# Interface mutations in a minibinder against a MAGI-1 PDZ domain

The target was a PDZ domain of human membrane-associated guanylate kinase, WW and PDZ domain-containing protein 1 (MAGI-1): TVHIVKGPMGFGFTIADSPGGGGQRVKQIVDSPRCRGLKEGDLIVEVNKKNVQALTHNQVVDMLVECPKGSEVTLLVQR

The starting design was an 84-residue minibinder: SNYSDYELLLIFMEIVMKYKDYSDEEIFEEASKYLSDDDIDRIIETFADKYGDGVGFEEGSPLARIWLVLYYAYYKIEERRANQ

The site had two main parts. A binder loop placed V55 between a target strand (F13 to I15) and a target helix (V61, L64), while binder D53 and E59 paired with target K6 and K27, respectively. The binder's fourth helix lay across the target loops containing P8 to G12, V30 and D31.

All structures and binding effects described here were computed, and none was measured. Each variant was compared with its parent, the best design up to that point.

## I to F at position 44

Binder I44, in the third helix, rested against target M9. With F in its place, predicted binding was reduced. The ring still reached target M9, but binder W67 lost its hydrogen bond to the M9 backbone and its contacts with target G12 and T14. Although other contacts appeared, the larger side chain may have unsettled the packing around this loop.

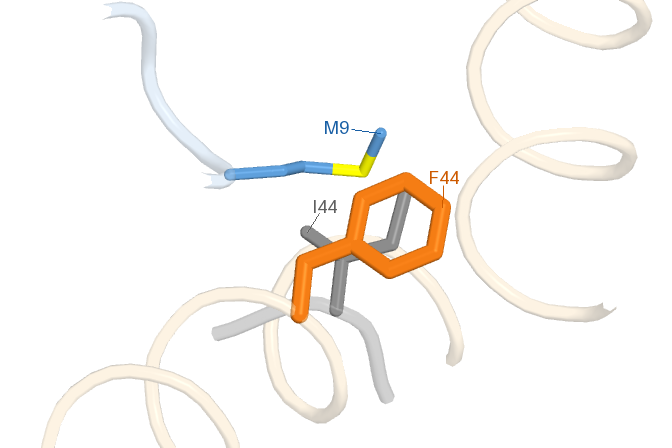
I to F at position 44 beside target M9, with the old side chain gray, the new one orange and the target blue. Dashes in these pictures mark polar contacts in a single prediction; some don't hold up in repeat predictions, and the text doesn't count them.

## A to V at position 48, E to P at position 59 and K to Q at position 76

Binder A48, in the third helix, grazed target P8, loop residue E59 formed a salt bridge with target K27, and K76, in the fourth helix, had no lasting contact. When all three were mutated, the prediction was essentially unchanged. V48 brushed target P8 and M9, and P59 lay against target K27 without pairing charges, suggesting that the salt bridge was dispensable in this combination.

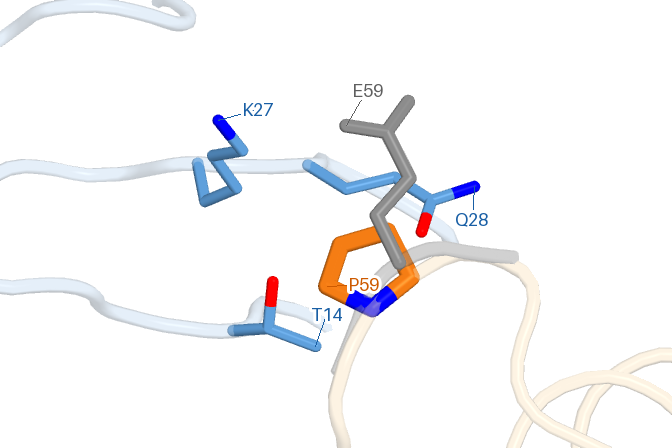
E to P at position 59, with target T14, K27 and Q28.

## S to Q at position 32, F to P at position 57 and K to Q at position 76

Binder S32, in the second helix, and K76 made no stable target contact, while loop residue F57 lightly touched target T14. Predicted binding held steady against the parent. None of the new residues engaged the target, which probably explained the tolerance. Binder D53 exchanged some packing for a salt bridge with target K69, and V55 lost its backbone hydrogen bond to target I15.

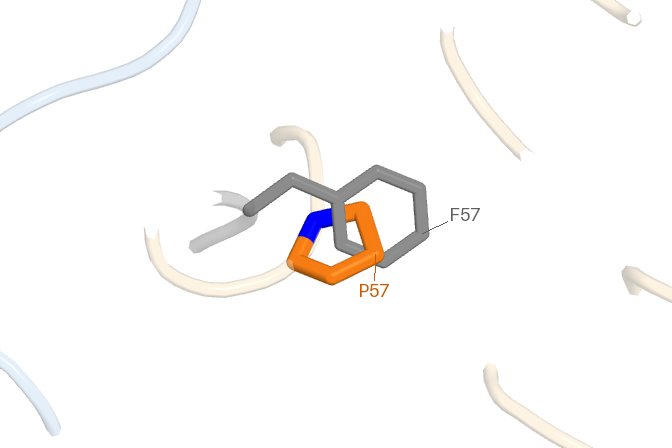
F to P at position 57, with no target residue near enough to be drawn.

## V to W at position 55, E to W at position 59 and W to V at position 67

Binder V55 nestled among target F13, I15, V61 and L64, and E59 paired with target K27. W67 hydrogen-bonded to the target M9 backbone and covered target G12, T14 and V30. With these mutations in place, predicted binding fell sharply, and the complex could not be modelled reliably. Crowding at position 55 and lost coverage at position 67 were both plausible causes, but this variant did not separate them.

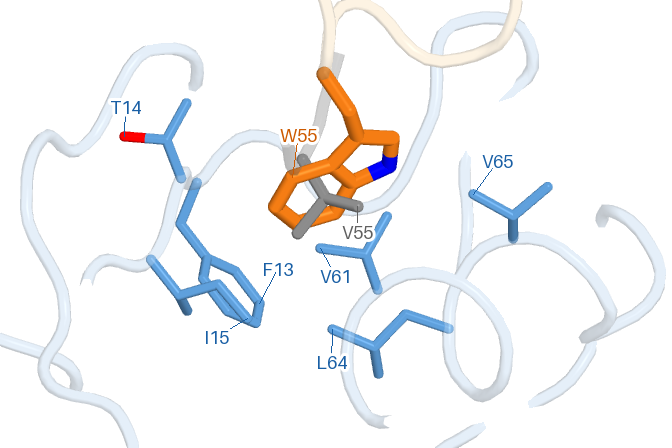
V to W at position 55, with target F13, T14, I15, V61, L64 and V65.

## Y to W at position 71

Binder Y71, in the fourth helix, hydrogen-bonded to the backbone of target M9, G10 and G12 and lay against target M9, G12, V30 and D31. The mutation slightly weakened predicted binding. W71 kept the packing but not the hydrogen bonds, and its bulkier ring may have fitted less comfortably between the target loops.

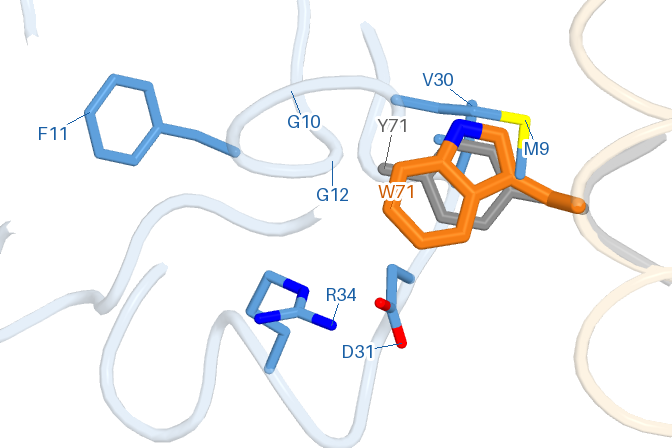
Y to W at position 71, with target M9 to G12, V30, D31 and R34.

## Y to F at position 71

This mutation removed only the hydroxyl through which binder Y71 bonded to the target loop backbone. The F71 form was predicted to grip the target about as tightly as the parent. Its ring still met target M9, G12, V30 and D31. The hydrogen bonds therefore seemed to add little, making size or shape the likelier problem with tryptophan.

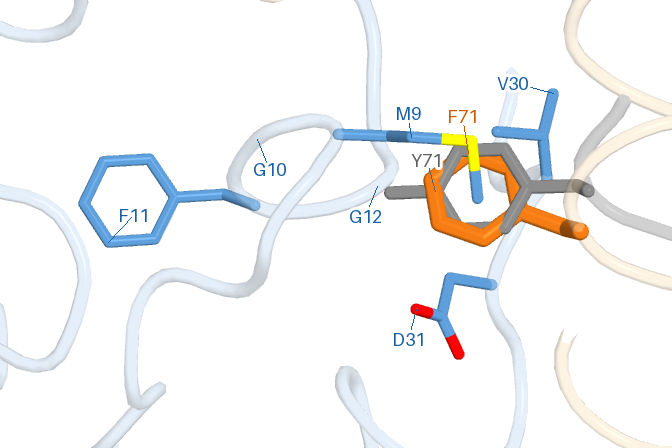
Y to F at position 71, with target M9 to G12, V30 and D31.

## Y to E at position 75

Binder Y75, a helical turn further on, touched and hydrogen-bonded to target D31. With E substituted, predicted binding was maintained, even though a negative charge now sat near that aspartate. Binder Y71 gained a hydrogen bond to target D31, and D53 a salt bridge with target K69, which may have offset any repulsion.

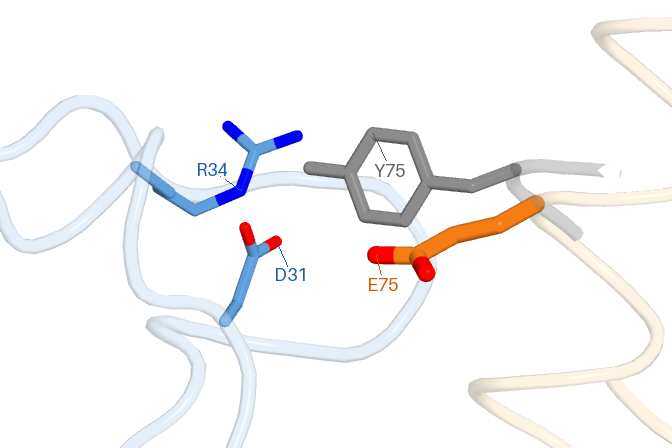
Y to E at position 75, with target D31 and R34.

## D to E at position 53, F to T at position 57 and Y to M at position 74

Binder D53 paired with target K6 and touched target G10, F57 skimmed target T14, and Y74, in the fourth helix, leaned on target P8. When the mutations were introduced together, the computed verdict was impaired binding. No dependable binding geometry emerged, so contacts could not explain the loss or tie it to one mutation.

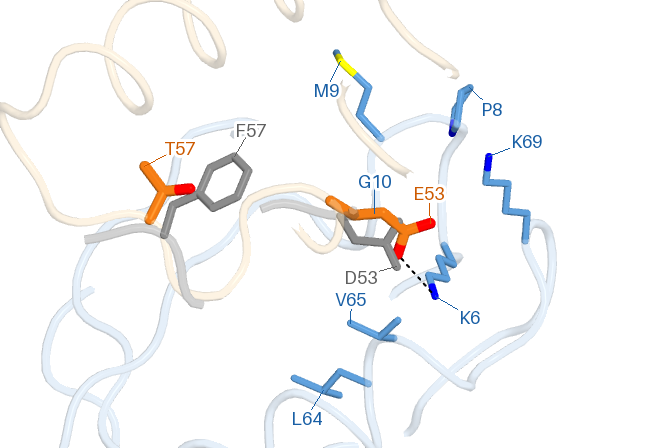
D to E at position 53 and F to T at position 57, with target K6, P8 to G10, L64, V65 and K69.

## D to W at position 53, V to L at position 55 and W to M at position 67

Binder D53 formed the salt bridge with target K6, V55 occupied the hydrophobic groove, and W67 spanned target G12, T14 and V30. Predicted binding deteriorated relative to the parent. W53 traded the salt bridge for packing along target P8 to G10 and a hydrogen bond to the P8 backbone. L55 kept its backbone bond but lost packing with target F13 and I15, and M67 scarcely reached target T14 and V30. Poorer coverage of the strand may have outweighed the new loop contacts.

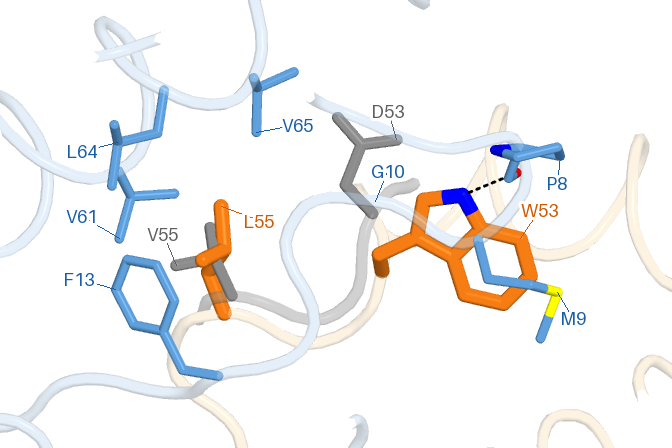
V to L at position 55 and D to W at position 53, with target P8 to G10, F13, V61, L64 and V65.

## W to V at position 67

Binder W67, which bonded to the target M9 backbone and covered target G12, T14 and V30, was here mutated alone. With V in place, predicted binding fell, and the binder's placement became uncertain. A short, branched side chain probably could not span this surface, and it offered no hydrogen-bond donor.

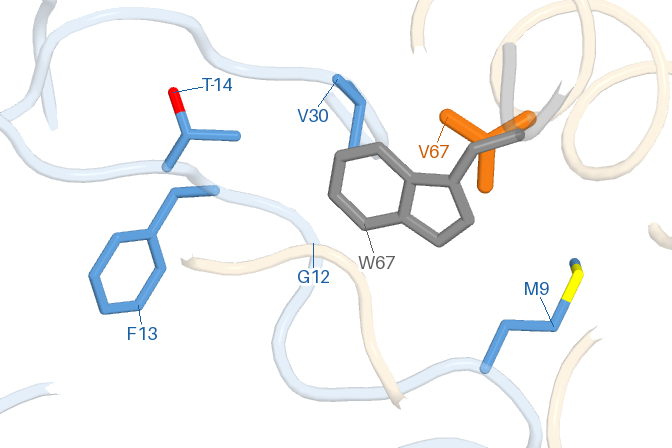
W to V at position 67, with target M9, G12, F13, T14 and V30.

## G to F at position 56, E to R at position 59 and L to T at position 70

Binder loop residue G56 sat just within reach of target H57 and V61, E59 paired with target K27, and L70, in the fourth helix, contacted target M9. The combination greatly weakened predicted binding and gave no trustworthy model of the complex. Added bulk in the loop, a positive charge near target K27 and less hydrophobic cover for target M9 could each have contributed.

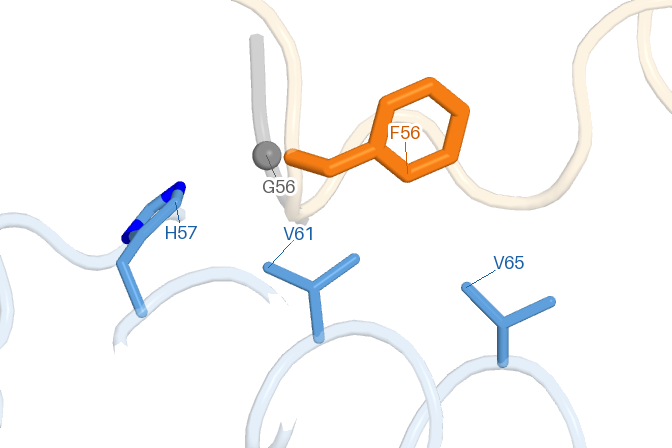
G to F at position 56, with target H57, V61 and V65.

## G to I at position 56

Binder G56, with its marginal contacts to target H57 and V61, was the only residue changed. The I56 form was predicted to hold the target less tightly, and its bound position was unresolved. The loop may have needed glycine either for its backbone flexibility or because there was little room beside the target helix.

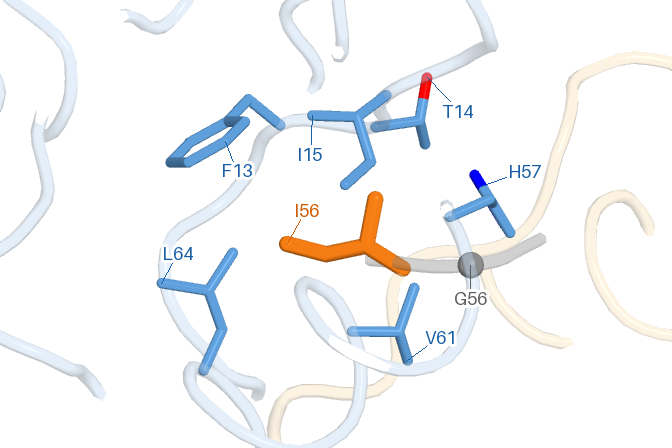
G to I at position 56, with target F13 to I15, H57, V61 and L64.

## V to A at position 55

Binder V55 contacted target F13, I15, V61 and L64 and shared a backbone hydrogen bond with I15. With the side chain shortened, predicted binding was preserved. A55 kept the backbone bond but packed only against target L64, while contacts appeared elsewhere, including a salt bridge from binder D49 to target K69. Filling the groove completely seemed unnecessary, although those gains may have compensated.

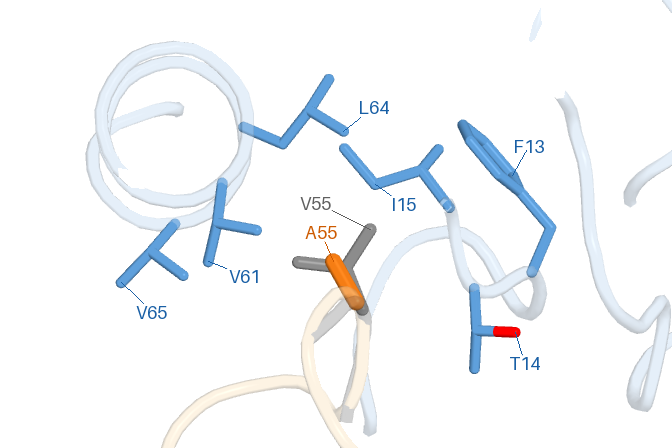
V to A at position 55, with target F13 to I15, V61, L64 and V65.

## Y to R at position 71

In the parent, still the starting design, binder Y71 bonded to the backbone of target M9, G10 and G12 and lay beside target V30 and D31. When R was introduced, the prediction was improved binding, and this variant became the parent. R71 gave up the backbone bonds, retained contact with target M9 and V30, and formed a salt bridge with target D31. Arginine probably suited the position because its aliphatic stem could pack while its charged tip reached the aspartate.

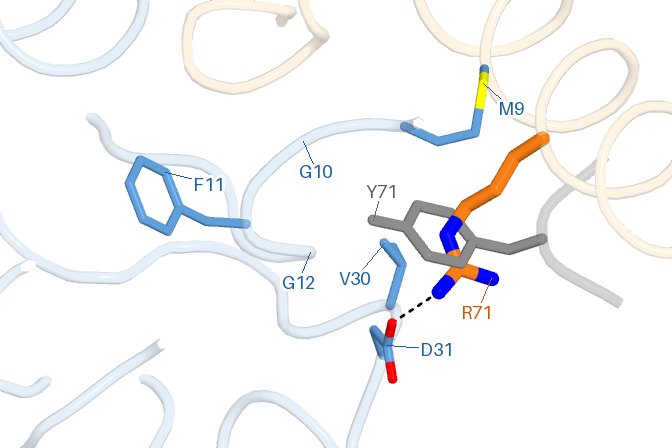
Y to R at position 71, with target M9 to G12, V30 and D31.

## W to Y at position 67

In the new parent, binder W67 touched target T14 and V30 but no longer bonded to the target M9 backbone. Predicted binding held steady with Y, and the parent was retained. Y67 recovered that hydrogen bond but lost the packing, apparently an even exchange.

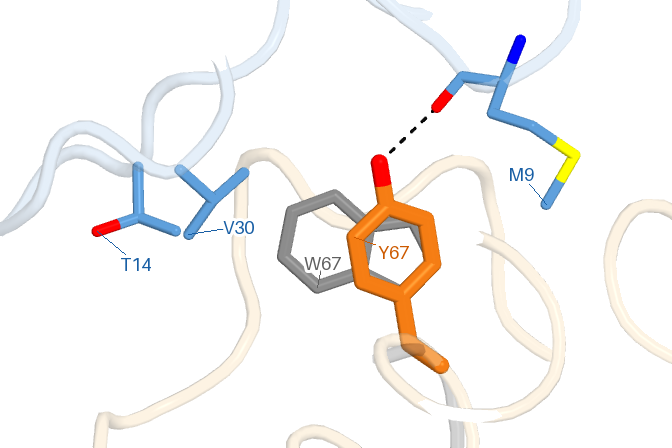
W to Y at position 67, with target M9, T14 and V30.

## A to M at position 64

Binder A64, in the fourth helix, had no persistent target contact. With M in place, predicted binding rose, and the mutation was carried forward alongside R71. M64 took over the contact with target T14 from binder W67, and binder E59 regained its salt bridge with target K27. The long, flexible side chain probably closed a gap to the strand that alanine could not cross.

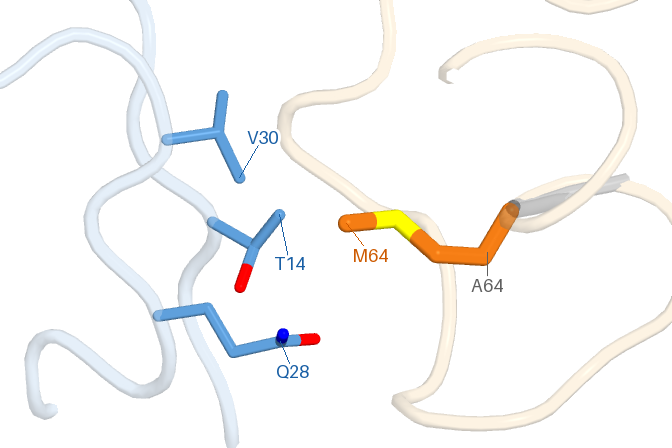
A to M at position 64, with target T14, Q28 and V30.

## W to Y at position 67, R to Y at position 71 and Y to K at position 75

Binder W67 now touched only target V30, R71 lay against target M9 and V30 and paired with target D31, and Y75 contacted target M9. Together, the mutations strengthened predicted binding, and all were kept. Y67 bonded to the target M9 backbone and packed against target M9 and V30. The restored Y71 covered target M9, G12, V30 and D31 and hydrogen-bonded to D31. K75 formed a salt bridge with target D31 despite the like charge of target R34 nearby. Moving the positive charge one turn along the helix may have allowed both aromatic packing and charge pairing, but no single mutation could be credited.

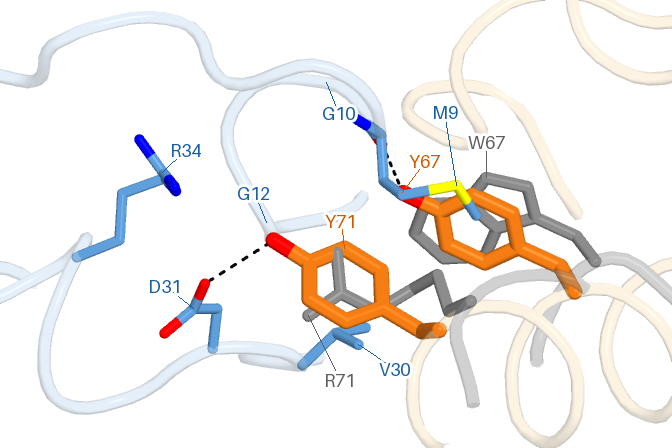
R to Y at position 71 and W to Y at position 67, with target M9, G10, G12, V30, D31 and R34.

## The final design and the target's preferences

This last variant was the best overall, with far better predicted binding than the start and a confidently modelled interface. Its net mutations were A to M at position 64, W to Y at position 67 and Y to K at position 75.

Final sequence: SNYSDYELLLIFMEIVMKYKDYSDEEIFEEASKYLSDDDIDRIIETFADKYGDGVGFEEGSPLMRIYLVLYYAYKKIEERRANQ

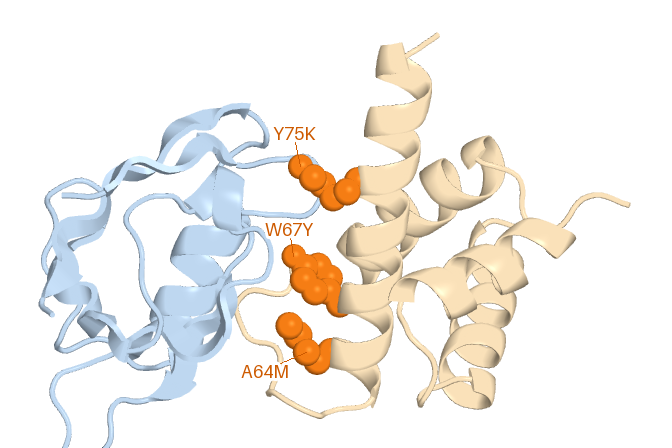
The final complex, with the target pale blue, the binder pale orange and side chains that differ from the start as orange spheres.

The predictions favored a binder helix that covered target M9 and V30 and offered a positive charge to target D31, either from R71 or, in the best design, from K75 alongside Y67 and Y71. They favored an aromatic hydrogen-bond donor, W or Y, at position 67, and methionine at position 64 to reach target T14. Binder I44, L68, L70 and Y74 completed the hydrophobic cover over target P8, M9 and V30.

In the binder loop, the predictions favored a small hydrophobic residue, V or A, at position 55, next to the target I15 backbone, and glycine at position 56. Acidic D53 and E59 complemented target K6 and K27, although E59 was replaceable in one combination. The predictions argued against F at position 44, I at position 56, V at position 67 and, mildly, W at position 71. Larger residues at position 55 also appeared unfavorable, but were tested only alongside other mutations.